Interviewer: A lone tyrosine stands among leucines and threonines in the last strand of our target, a leucine-rich repeat domain-containing protein from Aphanizomenonaceae.

The target sequence is: MKLSVVATTIFTLTLGFYTPKVTAAPIKTPKTFTEWCQQKASLPQETRRTVEALLNVAETQNCSQANQTLTNLTFLDLGGNKISDIKPLSNLTKLTTLYLG

The starting minibinder is: QDYNTIIELKREPNSLNIEIKVEAKDEDESEDELYDYAESFAINFIEQFFGLEEEELEGADYDVKFDYDEEKKQLTMYLSLSQ

Predicted starting complex, target first:
């Protein structure tokens, strides 16, 4: 198995070009579900799909209430939601079982 | 997605154990296709869920084992990472 594929994308972007710095504004990388949820409208479709599925699991549209519920879960079933981007789950560190369907 | 995917995680003081179980939805899927999917999924999952880069993984001691169930068209990948 080759795990090197993960790092290749970053390496490729730095190899061939001094491209102009594309930093018109600070970019905050979300770290908690609350932060992912608060930025929902600006997320790519696949990321937004995951956030919306998590809000449905938490049975609330309130980002902080959802985060509180989700961070206590040990089992999470996201089947039937066509999940491909799991970055919004990254702070759910109590999870031991994740079903993606 | 053409696959049913279940991930089991066990965090221990000096190791991370990940079990990825992938079951084909289409019975025409070959064993090799399941291996390819599971490996690609595992790399992506580790990057996204744990934020681990290739350089961090190259410094880690890891073991990968597979178990294929032909009746279920199900591949189980056992990944153990230790530091």
């Amino acid at each position: 198995m080759k795990l090197s594929v993960v790092a290749t994308t970053i390496f490729t972007l730095t190899l061939g070009f001094y491209t102009p710095k594309v930093t018109a504004a600070p970019i905050k990388t979300p770290k908690t579900f609350t932060e992912w949820c608060q930025q929902k409208a600006s997320l790519p479709q696949e990321t937004r799909r995951t956030v919306e599925a998590l809000l449905n699991v938490a049975e609330t549209q309130n980002c902080s209430q959802a985060n509180q519920t989700l961070t206590n879960l040990t089992f999470l079933d996201l089947g039937g939601n066509k999940i491909s981007d799991i970055k919004p789950l990254s702070n759910l560190t109590k999870l031991t079982t994740l079903y993606l369907g | 997605q053409d696959y049913n995917t279940i991930i089991e995680l066990k965090r221990e003081p000096n190791s991370l154990n990940i079990e990825i179980k992938v079951e084909a939805k289409d019975e025409d899927e070959s064993e090799d296709e399941l291996y390819d999917y599971a490996e690609s999924f595992a790399i992506n999952f580790i990057e996204q869920f744990f934020g681990l880069e290739e350089e961090e993984l190259e410094g880690a001691d890891y073991d990968v084992k597979f178990d294929y169930d032909e009746e279920k068209k199900q591949l189980t990948m056992y990944l153990s990472l230790s530091q």

How does the binder sit?

Designer: Its first strand pairs with target residues T96 to L100, running past that tyrosine, Y99, while its first helix lies over I86 to S90. All structures and binding effects here are computed, and none is measured. Each step makes substitutions in the template, the best binder so far.

Interviewer: Suppose F45L is introduced. What happens to binding?

Designer: It likely weakens sharply. F45, on the binder's first helix, rests against target I86, and with leucine no reliable complex emerges. The smaller side chain may fill that space poorly.

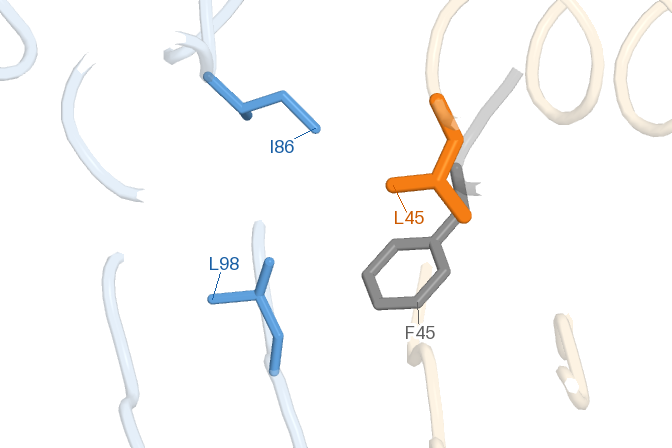
F45L near target I86 and L98, with the old side chain gray, the new one orange and target residues blue. The close-ups each come from a single predicted structure, whose polar contacts are dashed; the text follows the consensus of the predictions, so the two can differ.

Interviewer: True or false: E53S favors binding.

Designer: False; predicted binding is about unchanged. Neither side chain at this loop position holds a lasting target contact. The binder shifts and its F49 meets target I86, without evident benefit.

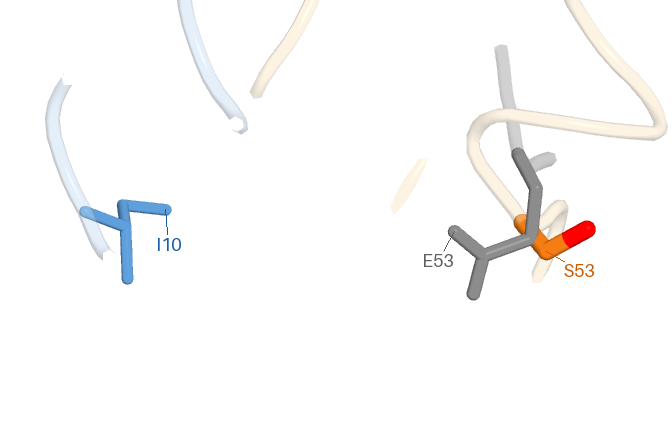
E53S with target I10.

Interviewer: Is L9S a gain, a loss or neutral?

Designer: A large predicted loss. The binder's L9 packs against target T96 and pairs with its backbone, whereas serine leaves the placement uncertain. A small polar side chain may support this end of the strand poorly.

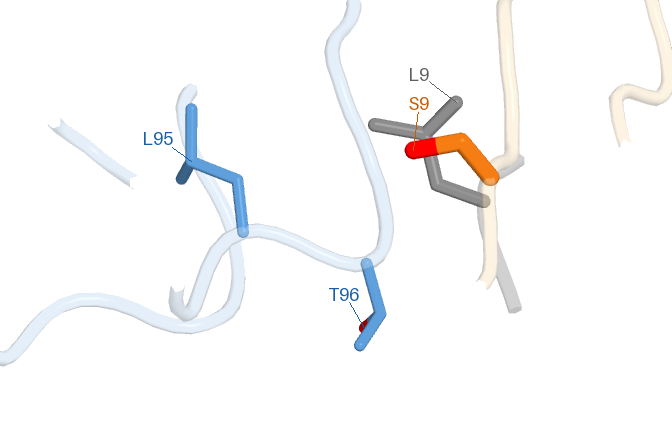
L9S laid onto the template's pose, beside target L95 and T96.

Interviewer: Is Q1D/I7V/E54T predicted to bind less well than the template?

Designer: No, about as well in the model. In a shifted pose, valine keeps the binder strand's backbone bond to target L98 but gives up isoleucine's packing on L98 and L100. Position 1 stays free of steady contacts, and position 54 loses only a glancing one with target T8.

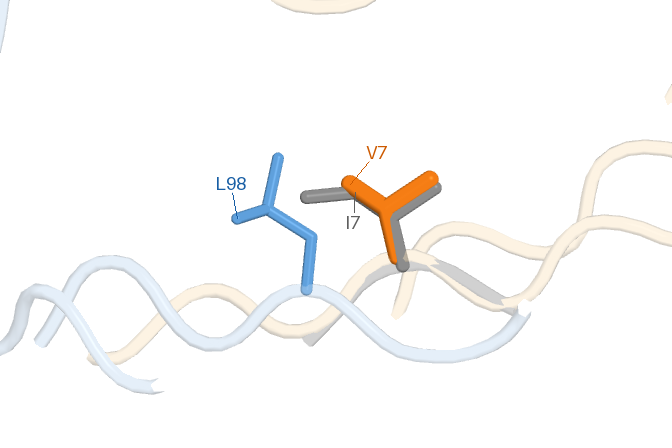
I7V by target L98, with the old binder laid onto the new pose.

Interviewer: Would Y3F/R11K/I43L outcompete the template?

Designer: No, it would plausibly lose. Position 3 still grazes target G101, but K11 loses arginine's packing on T93, and L43 loses isoleucine's on V6. The binder moves, and its E8 stops hydrogen bonding to target T97. No single substitution can be blamed.

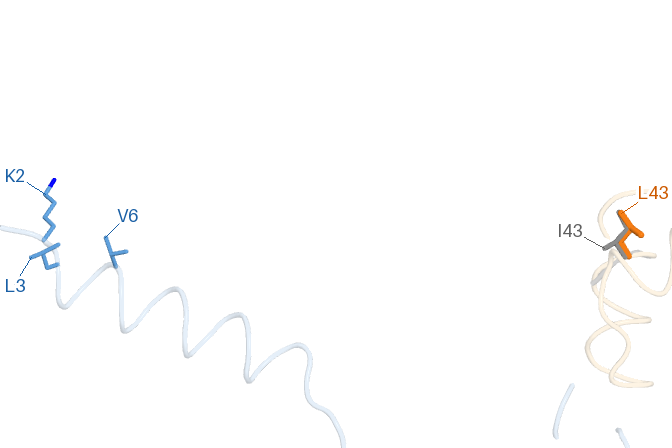
I43L near target K2, L3 and V6.

Interviewer: Is L9I likely to strengthen binding?

Designer: Yes, likely, and it becomes the template. The backbone bond to target T96 survives a shift in pose while the packing on it disappears, so contacts don't explain the gain. Perhaps isoleucine, both hydrophobic and branched near the backbone, steadies the pairing strand.

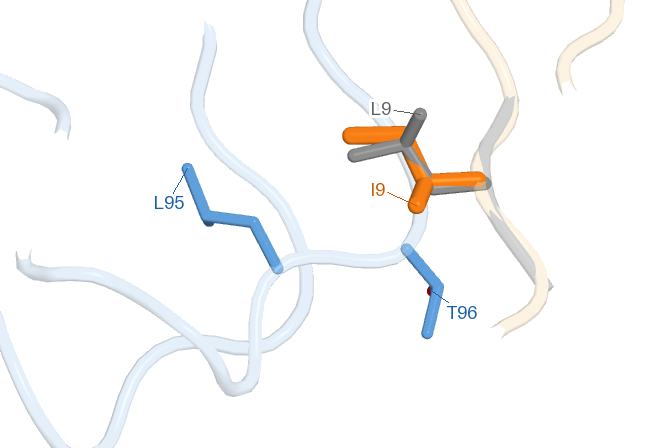
L9I beside target L95 and T96.

Interviewer: Suppose we introduce I7Q/F45S/F49Y. What follows?

Designer: Binding probably falls steeply, with no dependable pose. In the template, the binder's I7 covers target L98 and L100, F45 covers I86, and F49 covers L89 and L95. Making this greasy surface more polar could be the trouble, though the three effects can't be separated.

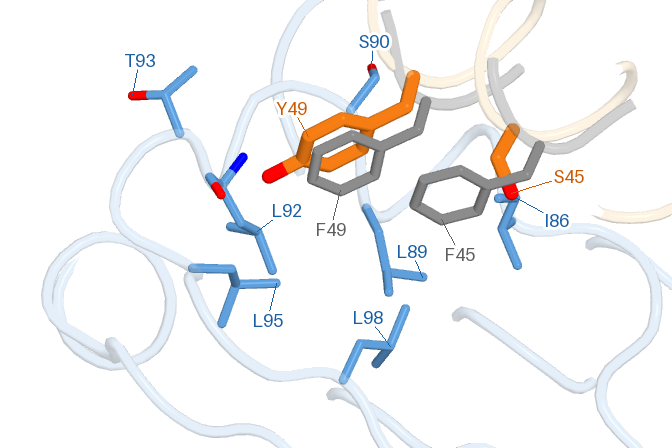
F49Y and F45S laid onto the template's pose, near target I86, L89 and L95.

Interviewer: True or false: I7V/E8D/F45V favors binding.

Designer: False; it is predicted to disfavor it strongly, and the docking becomes uncertain. All three side chains shrink, including the binder's E8, which hydrogen bonds to target T97. I7V was tolerated in earlier company, so suspicion falls more on the shorter acid or the missing ring over target I86.

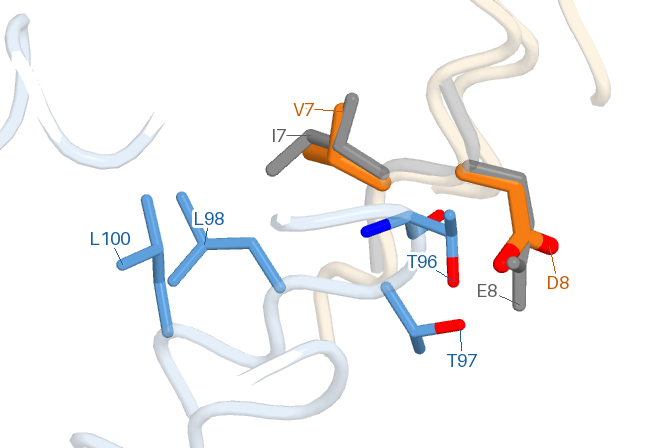
I7V and E8D laid onto the template's pose, along target T96, T97, L98 and L100.

Interviewer: How would you label I6M?

Designer: Neutral, by prediction. The binder's I6 leans on target Y99. The longer, flexible methionine also reaches T97 as the pose adjusts, but that isn't enough to change the template.

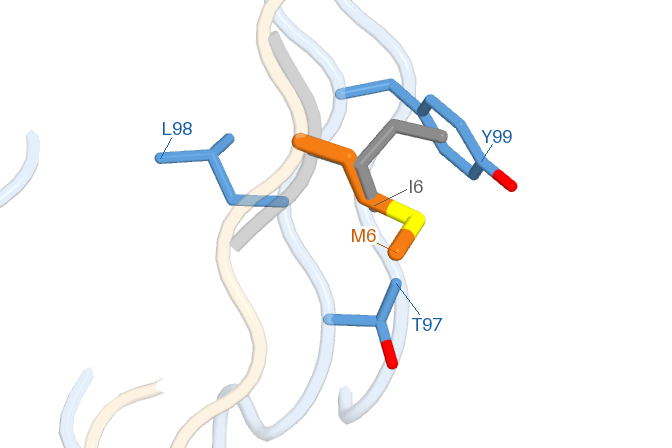
I6M by target T97, L98 and Y99, with the old binder laid onto the new pose.

Interviewer: Would L34I be expected to bind less well?

Designer: No, probably about as well. The pose moves, but neither isomer at this spot in the binder's first helix steadily touches the target.

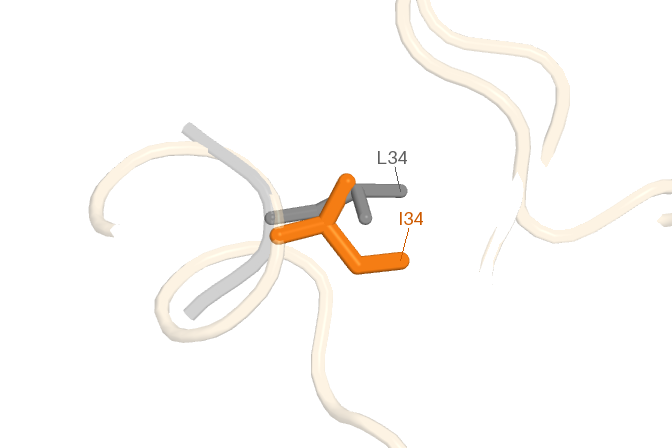
L34I, with the old binder laid onto the new pose and no target residue close enough to draw.

Interviewer: Would T5S/F41K/F49Q outcompete the template?

Designer: No, it would plausibly lose badly, as no convincing complex forms. The binder's T5 bonds through its backbone to target L100 and G101, which serine could in principle do too. Replacing the rings on target L100, L89 and L95 with polar side chains seems the likelier cost.

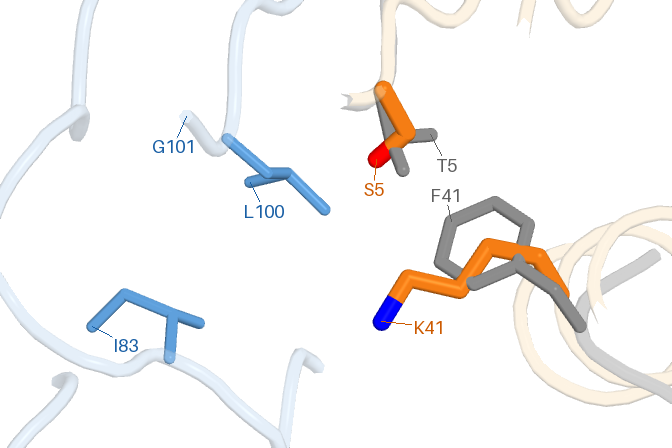
T5S and F41K laid onto the template's pose, near target I83, L100 and G101.

Interviewer: Is F66Y likely to strengthen binding?

Designer: No, it is probably neutral. This position in the binder's third strand has no steady target partner with or without the hydroxyl, although the pose shifts.

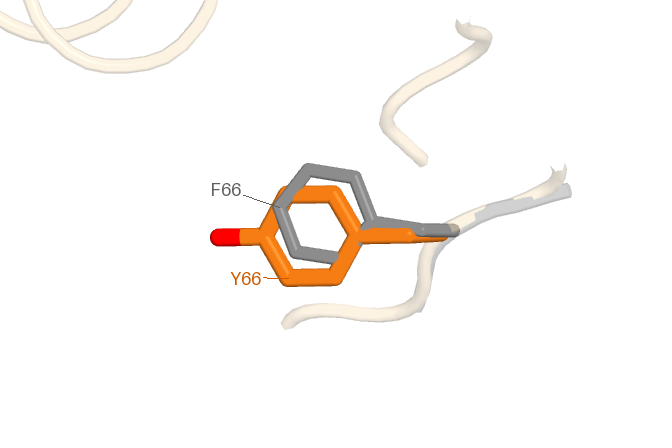
F66Y, with no target residue close enough to draw.

Interviewer: Suppose N4L/E8S/I9N goes in. What happens?

Designer: Binding probably drops greatly, and the binder has no trustworthy placement. The template's N4 packs on target G101, E8 bonds to T97, and I9 pairs with T96. Asparagine at 9 recalls the polar serine there, but the other substitutions may contribute.

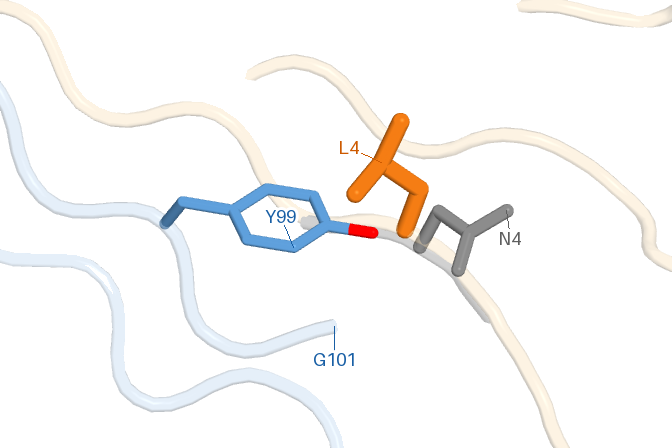
N4L laid onto the template's pose, beside target Y99 and G101.

Interviewer: True or false: I9T favors binding.

Designer: False; predicted binding is far weaker. Threonine keeps the backbone pairing with target T96 and even adds a hydrogen bond to the L95 backbone. Yet the binder shifts, its E8 loses the bond to target T97, and its R11 loses one to the T93 backbone. Threonine branches like isoleucine, so hydrophobic bulk appears to matter here.

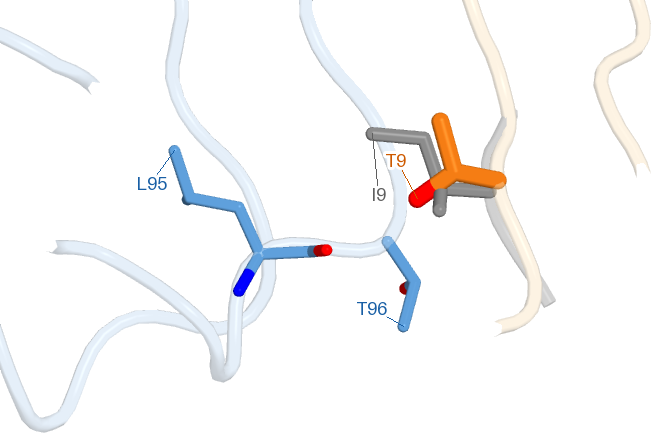
I9T by target L95 and T96, with the old binder laid onto the new pose.

Interviewer: Gain, loss or neutral for I6M/F49Y/E53P?

Designer: A predicted gain, and all three enter the template. M6 spans target T97 and Y99, while P53 has no steady contact. Y49 keeps phenylalanine's packing on target L89, trades L95 for S90, and hydrogen bonds to the L92 backbone. In the shifted pose, the binder's R11 also bonds to the target's L95 backbone. Since I6M alone was neutral, tyrosine is an appealing explanation, but proline or the combination could be responsible.

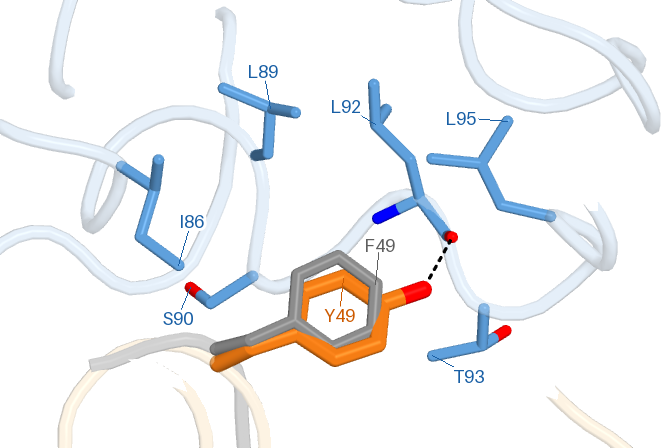
F49Y among target I86, L89, S90, L92, T93 and L95.

Interviewer: Is I7M/F41R/Y49L predicted to bind less well?

Designer: Yes, much less well in the model. M7 retains target L98 but loses L100. R41 merely brushes I83, S84 and L100, where phenylalanine packed against that leucine. L49 touches I86 and L89 but cannot bond to the L92 backbone. The binder resettles with its T5 and F45 against target L100, apparently without making up the difference.

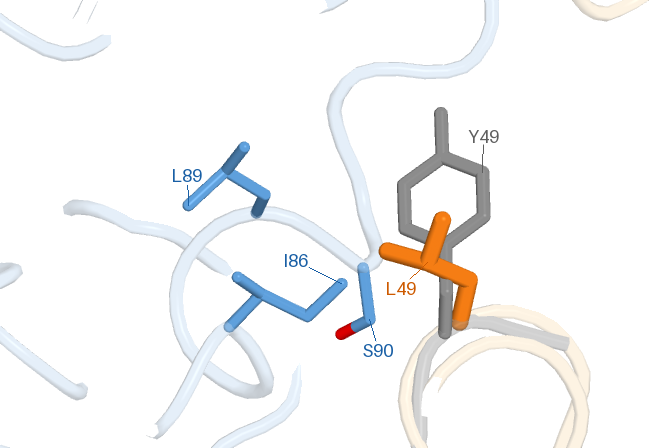
Y49L near target I86, L89 and S90, with the old binder laid onto the new pose.

Interviewer: Would Q48L outcompete the template?

Designer: No, it would plausibly lose by a wide margin. Leucine on the binder's helix still packs against target I86 and K87, but lacks the amide that hydrogen bonds to the I86 backbone. With packing preserved, that bond looks important.

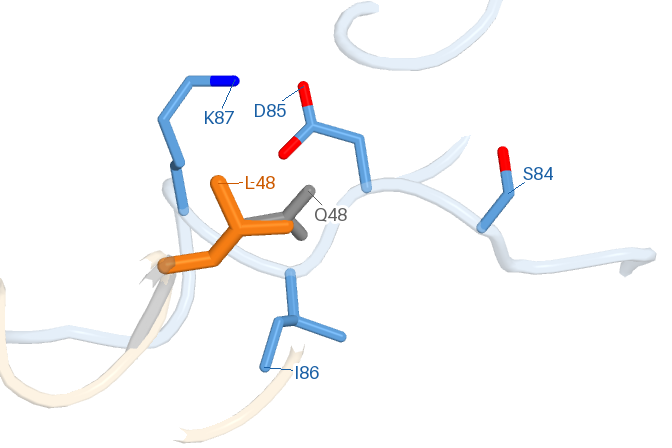
Q48L by target S84, D85, I86 and K87, with the old binder laid onto the new pose.

Interviewer: Is I7V/E58P/A60F likely to strengthen binding?

Designer: No, it is probably neutral. Valine again keeps the backbone bond to target L98 while giving up the packing on L98 and L100. Binder positions 58, in the second helix, and 60, in a loop, make no lasting target contact before or after.

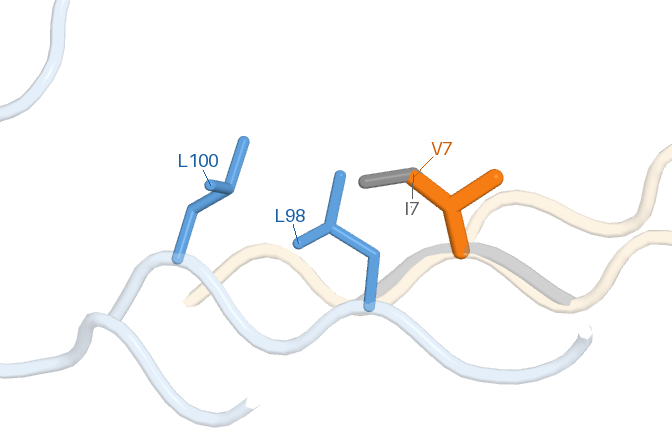
I7V beside target L98 and L100.

Interviewer: Suppose D61N is introduced. What happens?

Designer: Probably little change in binding. This binder loop position has no steady target contact, charged or not. The pose shifts and the binder's R11 stops packing on target T93, at no apparent cost.

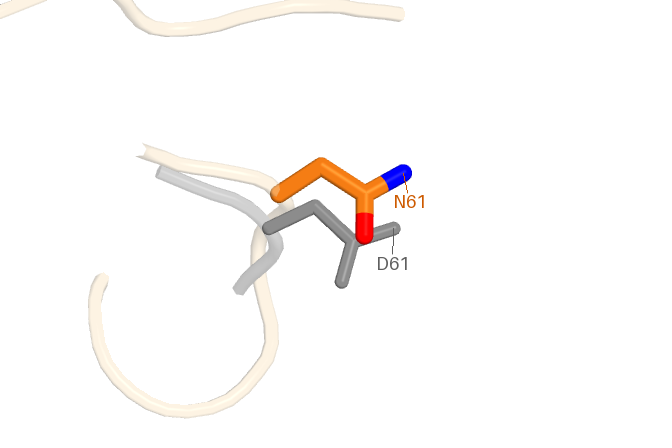
D61N, with no target residue close enough to draw.

Interviewer: Which design comes out best overall?

Designer: The one carrying I6M/L9I/F49Y/E53P. It is predicted to bind far better than the start, with a confidently modelled interface.

Its sequence is: QDYNTMIEIKREPNSLNIEIKVEAKDEDESEDELYDYAESFAINFIEQYFGLPEEELEGADYDVKFDYDEEKKQLTMYLSLSQ

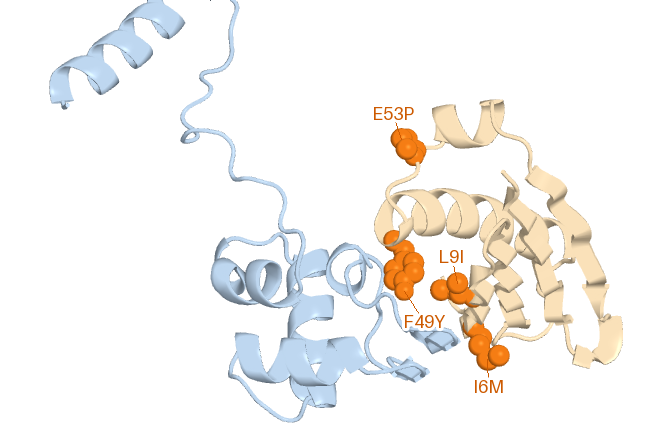
The final complex, with the target pale blue, the binder pale orange and side chains that differ from the start as orange spheres.

Interviewer: So what does this target want from a binder?

Designer: The predictions favor a strand whose positions 5, 7 and 9 pair with the backbone of target T96 to G101. Position 9 does best with isoleucine, while 7 appears to accept isoleucine or valine, and 6 takes isoleucine or methionine against target Y99. The favored design also keeps E8 bonded to target T97, and R11 to the T93 and L95 backbone.

On the binder's helix, they favor phenylalanine at 45 over target I86 and glutamine at 48 to bond with that residue's backbone. Phenylalanine at 41 on target L100 and tyrosine at 49 reaching the L92 backbone also look desirable, though both are judged only in combinations.

They disfavor polar side chains at 9, a smaller one at 45 and a purely hydrophobic one at 48. Conservative substitutions away from the interface make little predicted difference, and an added contact offers little if it unsettles its neighbors.